The target is the small ribosomal subunit protein bS20 from Petrotogaceae. The site is a mostly helical surface, rich in lysine and arginine, with an exposed leucine among the charges. The binder is a nanobody. All structures and binding effects described here come from prediction, and none has been measured.

Target sequence: MPNKKSAEKRVRQSEQRRQKNRGYQKRIKEISKEIDKKIHENAEREELMQLLSKSFKIIDTAKSHGAVHKNYAARKKSKLHLKVKKYLGEMAPESSPVNE

Starting nanobody: QVQLVETGGGLVQPGGSLRLSCTASGYTLGNYFDNWVRQAPGKGLEWLSGILTSSGYAYYVDSVKGRFTISRDNAKNTLYLQMNSLQPDDTAVYFCAREDENSDSEDFDYWGQGTQVTVSS

Structure prediction before any mutation:
């Protein structure tokens, strides 16, 4: 006979999913802070580009697991890229459309 | 308390152009990432473009790249979206949204109320 164990399993699995999503979101926050830190430490271009690439993988993985929405993923990658680009001195002086 | 107000929506024929404005008021010191997001009828939110207020660098999703241009007038604290070559599937409510440049949140800090854009013959 089916019983309440199926409902309890679904509740437990839902909570595990929320905790896993928080883990992905924490990793995104951590890599974002590392990039900011390295910018403040005047890190070399190659190190920042490697960190940026790593951040894209972390964000895309979080998106593929449903931990973040695709809109957030696209926005976050864009923002991190633009922050690194600003630091490296490759910005237009006007509030112009994208030149890349 | 920051407030964002969009204007410039309306009805336009396919192939037409519109320019949306988003004016920020209230306490606005700091560096921000300012964005345009839209919601088509019966669909979810779609992020389109964002610009760093400190640099003017901007990004676009592929579906609007080349047709839409995001820009700012810092003196007027106003964000713009110039939309060219509009097609019926660009029909949506368009929102401006703002977050701190260093925000870790999934949500924007501030949203406008939205402005309707309708592309129809």
């Amino acid at each position: 006979m089916p019983n309440k164990k199926s409902a309890e399993k679904r509740v437990r699995q839902s909570e595990q999913r929320r905790q896993k999503n928080r883990g992905y979101q924490k990793r995104i926050k951590e890599i974002s802070k590392e990039i900011d830190k390295k910018i403040h430490e005047n890190a070399e271009r190659e190190e920042l580009m490697q960190l940026l690439s790593k951040s894209f993988k972390i964000i895309d993985t979080a998106k593929s697991h449903g931990a973040v929405h695709k809109n957030y993923a696209a926005r976050k990658k864009s923002k991190l890229h633009l922050k690194v680009k600003k630091y490296l001195g490759e910005m237009a002086p006007e509030s112009s459309p994208v030149n890349e | 308390q920051v407030q964002l107000v969009e204007t410039g929506g309306g009805l336009v024929q396919p192939g037409g152009s519109l320019r949306l404005s988003c004016t920020a008021s209230g306490y606005t010191l700091g560096n921000y990432f300012d964005n345009w997001v839209r919601q088509a009828p019966g669909k979810g939110l779609e992020w389109l473009s964002g610009i760093l207020t400190s640099s003017g660098y901007a990004y676009y999703v592929d579906s609007v790249k080349g047709r839409f241009t995001i820009s700012r007038d810092n003196a007027k604290n106003t964000l713009y979206l110039q939309m060219n070559s509009l097609q019926p599937d660009d029909t949506a409510v368009y929102f401006c949204a703002r977050e701190d440049e260093n925000s870790d949140s999934e949500d924007f800090d501030y949203w406008g109320q939205g402005t309707q854009v309708t592309v129809s013959s």

Numbering is sequential along each chain and follows no antibody scheme. At the start, the binder's framework residues L45 and W47 hold target N71, CDR2 covers the target helix from S78 to K86, and CDR1 and CDR3 gather around target R75 and K79. Each mutant is made from and compared with the baseline, the best design so far. Mutations always refer to the binder.

G56R/Y59E, in CDR2, is predicted to stabilize the complex and becomes the baseline. E59 keeps the tyrosine's packing against target S78, H81 and L82 and adds a hydrogen bond to H81. Position 56 makes no steady contact before or after, so the new bond is the likelier cause, although the two mutations are not separated.

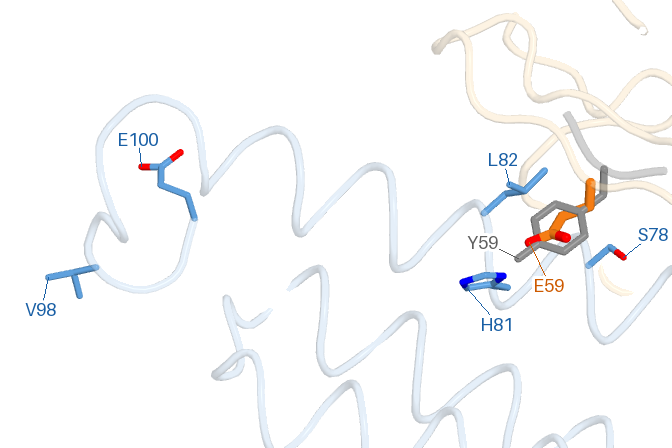
Y59E beside target S78, H81 and L82, with the old side chain gray, the new one orange and target residues blue. Throughout, dashed lines are the polar contacts of just the one model drawn; some don't hold up in repeat predictions, and the text doesn't count them.

L52F/E59Y comes out level in the prediction, and the baseline stays. F52 still lies against target L82 and K83 but trades K86 for K79. The restored tyrosine gives up the bond to target H81, and binder E101 loses its salt bridge to target K86. Gains and losses may cancel.

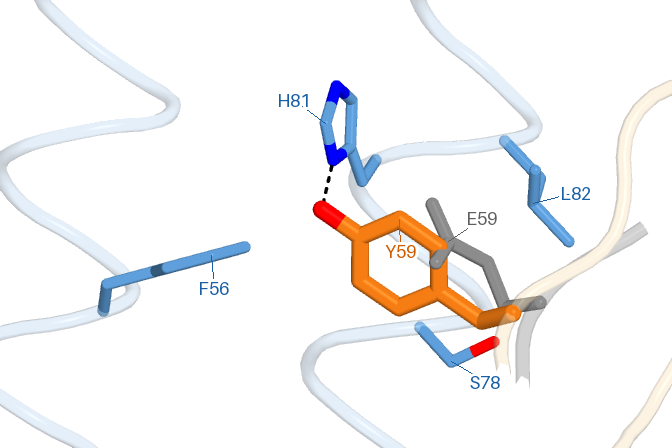
E59Y with target S78, H81 and L82.

I51L/L52V is computed to be strongly unfavorable, with no reliable binding mode. In the baseline, I51 only grazes target L82, while L52 rests on L82, K83 and K86. A shorter valine may fail to reach that patch, though the neighboring mutation could also disturb CDR2.

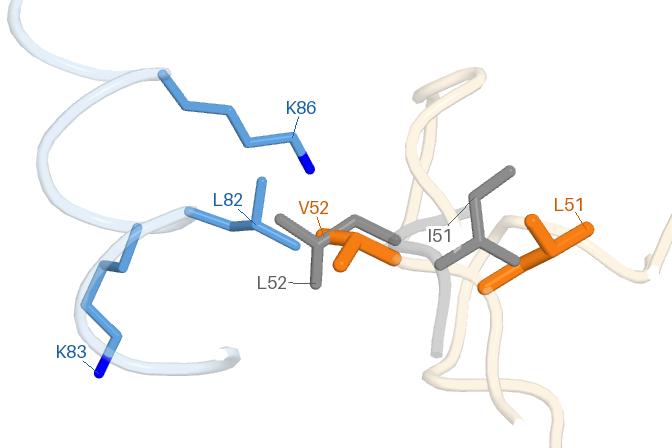
I51L and L52V near target L82, K83 and K86.

Y57K/D107T is expected to reduce affinity sharply. The mutant cannot be placed with confidence, so only the old contacts offer clues. Y57 lies along target K85 and K86, where another lysine would plausibly be repelled. D107 in CDR3 hardly meets target R75, but its charge may suit this basic surface.

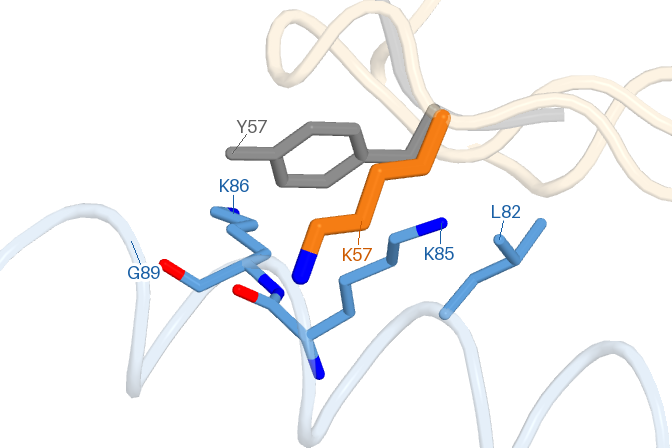
Y57K laid onto the baseline's pose, with target L82, K85 and K86.

S54D/E101Y comes out far behind in the prediction, and its docking is uncertain. Both original residues engage target K86, S54 through a hydrogen bond and E101 through a salt bridge, and E101 also has a backbone hydrogen bond with target K79. Changing both partners of K86 at once may be the cost.

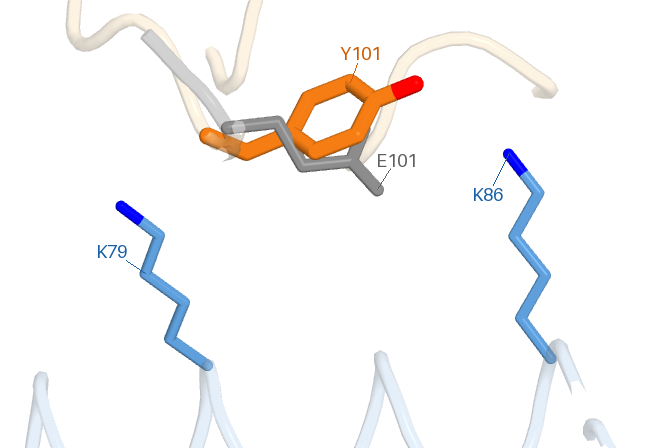
E101Y with target K79 and K86.

L52F/S54W is computed to be favorable, and both mutations are carried forward. F52 covers target K79, L82 and K83, and W54 lies against K83 and K86. Aromatic rings can pack along the hydrocarbon stems of lysines, which seems to outweigh losing the S54 hydrogen bond and the E101 salt bridge to target K86. L52F also appears in the level mutant, but with a different partner, so its share is unclear.

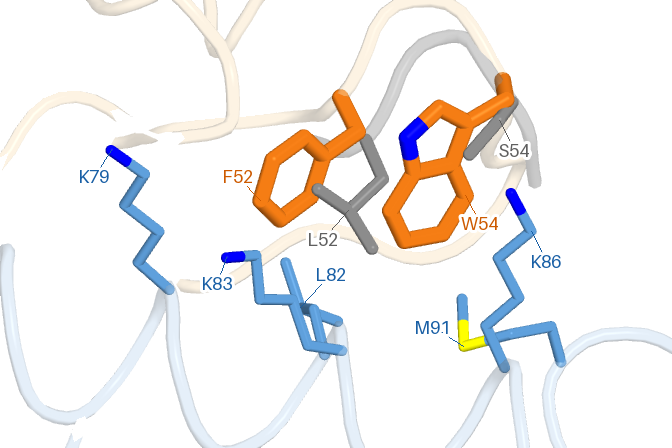
L52F and S54W against target K79, L82, K83 and K86.

T53A/E106F is predicted to destabilize the complex severely, leaving no dependable pose. E106 in CDR3 hydrogen-bonds to target Q25, touches Y72 and makes a backbone hydrogen bond with R75; a phenyl ring cannot replace its polar side chain. T53 has no steady target contact, but it might help shape CDR2.

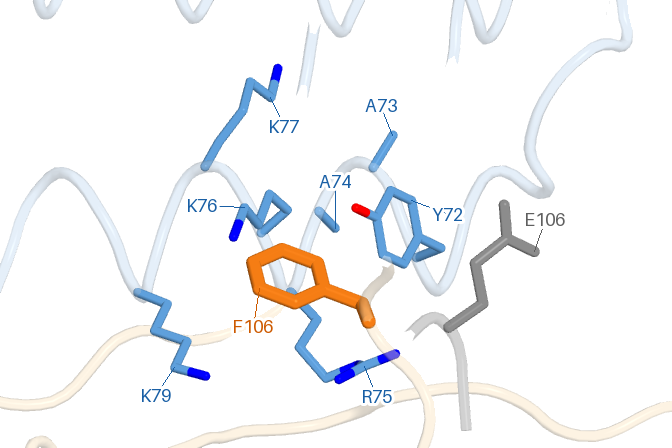
E106F laid onto the baseline's pose, near target Y72, R75 and K76.

E99D/E106F comes out behind in the prediction. F106 loses the hydrogen bond to target Q25 but packs against Q25, K29, V68 and Y72. The shorter D99 keeps the salt bridges to target R75 and K79 yet stops packing on K79, and binder S103 loses its backbone bond to that lysine. A looser hold on K79 may outweigh the added packing. This milder loss also suggests that T53A contributes to the previous one.

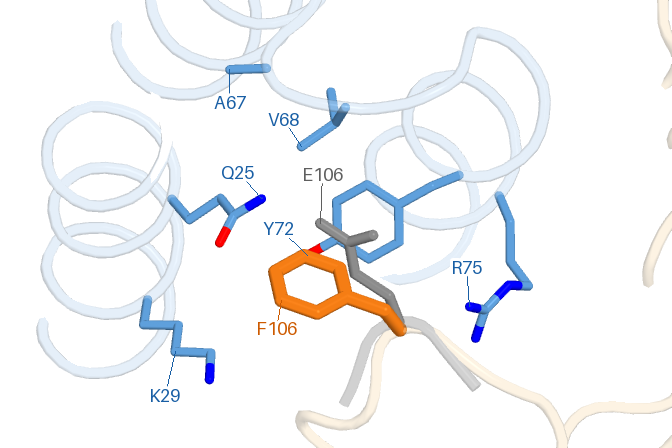
E106F among target Q25, K29, V68 and Y72.

For F52A/D104S, the expected drop in affinity is large, and no clear pose emerges. Alanine removes the ring that covers target K79, L82 and K83, while serine removes a CDR3 acid lying against target K29. As with valine, the result fits a need for bulk at position 52, though neither substitution is tested alone.

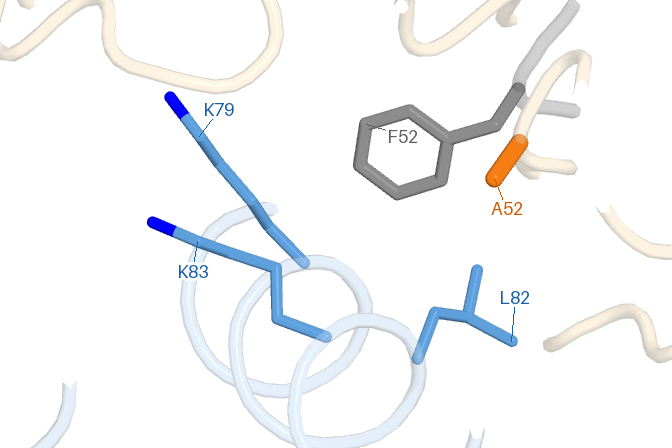
F52A with target K79, L82 and K83.

E59F/E101V is computed to be highly unfavorable, and its contacts cannot be assigned. Phenylalanine cannot reproduce the hydrogen bond from E59 to target H81, and a branched valine may shift the backbone where E101 bonds to target K79. Both mutations also remove negative charge facing a positive target.

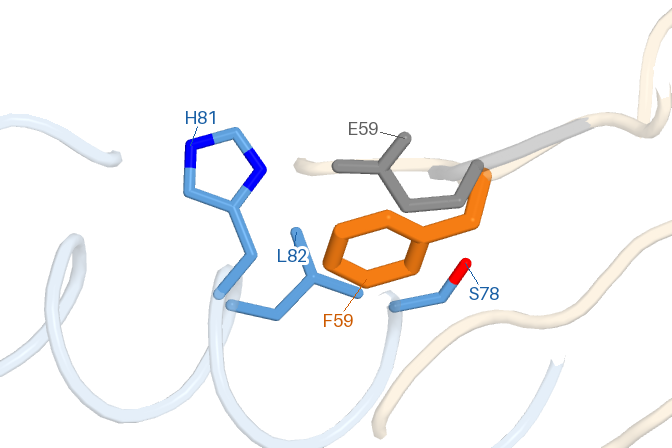
E59F laid onto the baseline's pose, beside target S78, H81 and L82.

F52H/Y57W falls far behind in the prediction, without a trustworthy pose. Histidine is more polar than F52 and probably a poorer match for target L82 and the flanking lysine stems. Y57 touches target K85 and M91 and hydrogen-bonds to the M91 backbone, an arrangement the larger tryptophan may not fit.

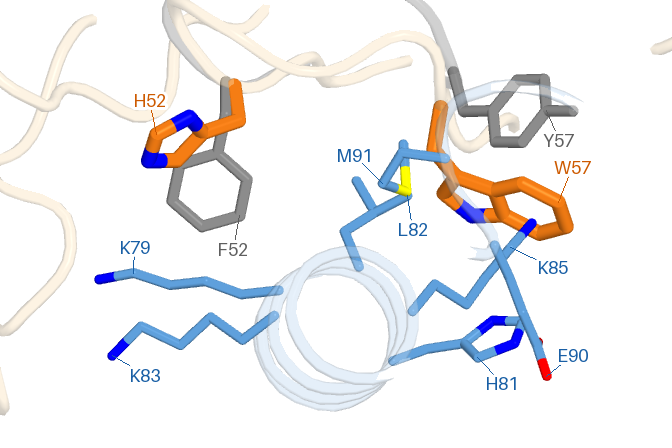
F52H and Y57W laid onto the baseline's pose, with target K79, L82, K85 and M91.

S55F/E59N is expected to enhance affinity and becomes the baseline. Where S55 has no steady contact, F55 settles onto target L82, K85 and K86, extending the aromatic cover of CDR2. N59 gives up packing on target L82 but keeps a hydrogen bond to H81 and adds one to S78, so a charge here appears dispensable. Binder E106 also gains contact with target V68. Either mutation, or both, could supply the gain.

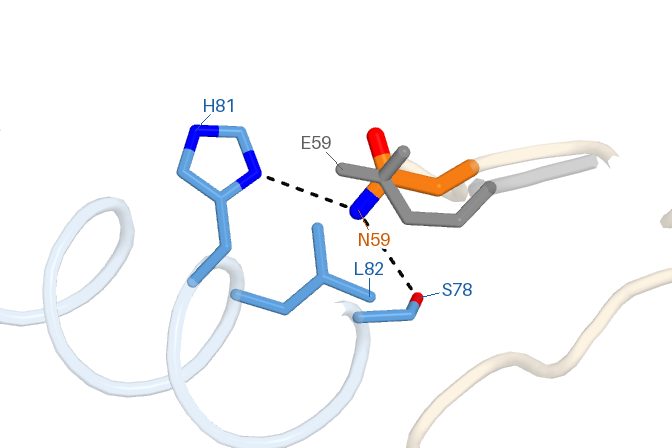
E59N with target S78, H81 and L82.

G50M/F55G is predicted to destabilize the complex greatly, and the binder's placement becomes uncertain. Glycine strips away the ring lying on target L82, K85 and K86 and may loosen the loop. G50 only brushes target L82, but there may be no room there for methionine.

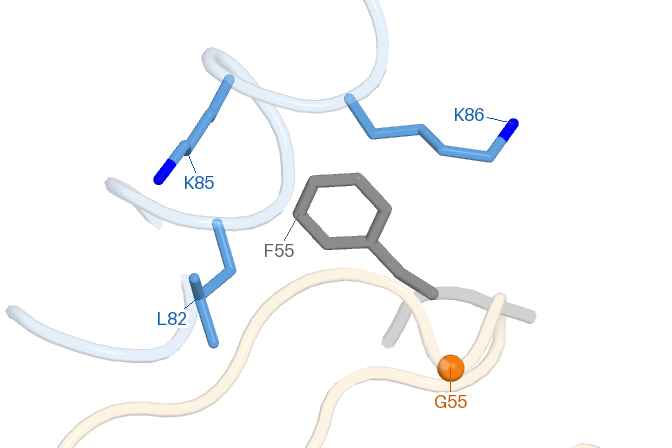
F55G laid onto the baseline's pose, with target L82, K85 and K86.

Y57F/D104R is computed to be unfavorable. F57 keeps the contact with target K85, so the visible changes lie in CDR3. D104 has a salt bridge to target K76 and a backbone hydrogen bond with Y72. R104 loses both, stays against target K29, reaches K33 and pairs with D36, while binder E106 slips off target V68. The new salt bridge apparently does not repay these losses.

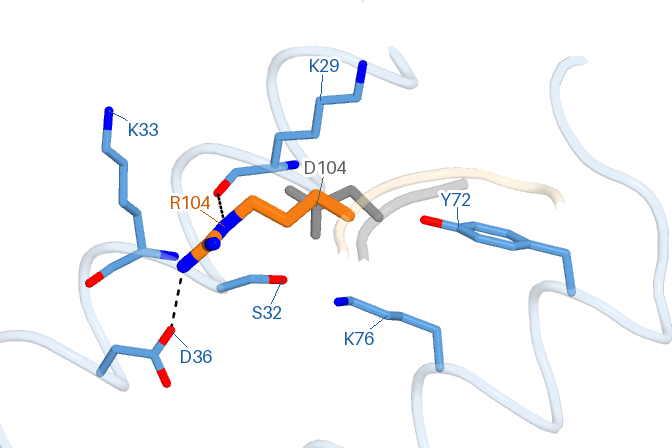
D104R among target K29, K33, D36, Y72 and K76.

With G50D/N59D, predicted affinity falls steeply and no pose is convincing. Aspartate at 59 lacks the amide donor that N59 may use in bonding to target S78 and H81. Since glutamate is tolerated there, however, a charge crowded in at position 50, beside hydrophobic target L82, is the stronger suspect.

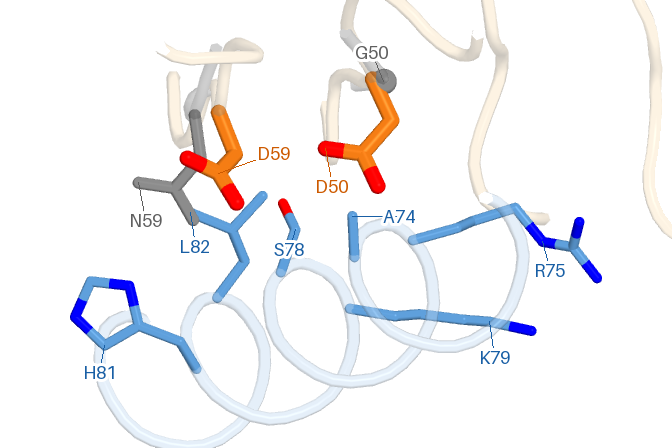
G50D and N59D laid onto the baseline's pose, near target S78, H81 and L82.

E101W/D104Y comes out far behind in the prediction, with no well-defined complex. Bulky rings replace the acid that bonds through a backbone contact to target K79 and the one that pairs with target K76. Lost charge complementarity or a distorted CDR3 could each account for this.

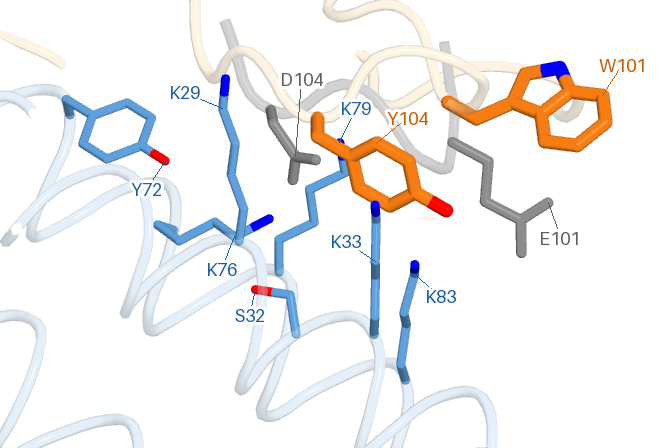
E101W and D104Y laid onto the baseline's pose, with target K29, Y72, K76 and K79.

The best design overall carries L52F/S54W/S55F/G56R/Y59N, all in CDR2. It comes out far ahead of the starting nanobody in the prediction, and its interface is modelled with confidence.

Final nanobody: QVQLVETGGGLVQPGGSLRLSCTASGYTLGNYFDNWVRQAPGKGLEWLSGIFTWFRYANYVDSVKGRFTISRDNAKNTLYLQMNSLQPDDTAVYFCAREDENSDSEDFDYWGQGTQVTVSS

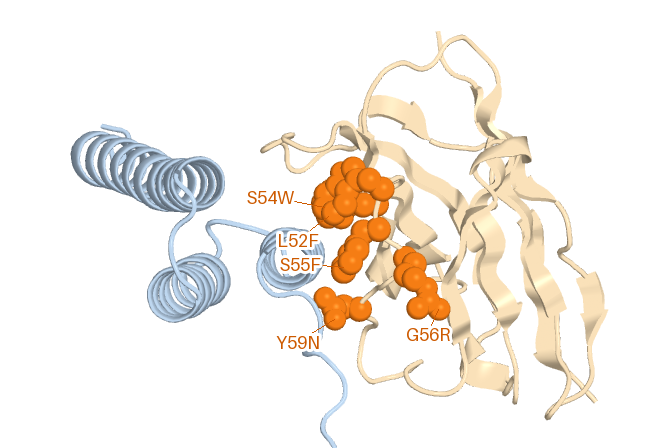
The whole final complex, with the target pale blue, the binder pale orange and side chains that differ from the start as orange spheres.

The predictions favor a binder with an aromatic CDR2 and an acidic CDR3. Rings at binder positions 52, 54, 55 and 57 cover target L82 and the lysines K79, K83, K85 and K86. Position 59 suits a polar side chain that hydrogen-bonds to target H81, and asparagine also bonds to S78. R56 is carried along without an evident role.

In CDR3, the favored arrangement has E99 pairing with target R75 and K79, D104 pairing with target K76, and N102 bonding to target K83. Backbone hydrogen bonds tie binder E101 and S103 to target K79 and binder S105 to target R75, while E106 rests on target V68 and Y72. Binder F33, L45, W47 and F108 complete the interface from target N71 to K79, though no mutant tests them.

The predictions argue against small or polar residues at 52, removing the ring at 55, lysine or tryptophan at 57, and enlarging G50. Every mutant that replaces a CDR3 acid also comes out behind, yet those that add aspartate to CDR2 do too, so negative charge appears useful only where it fits. Because all mutations come in pairs, these preferences remain inferences about the individual positions.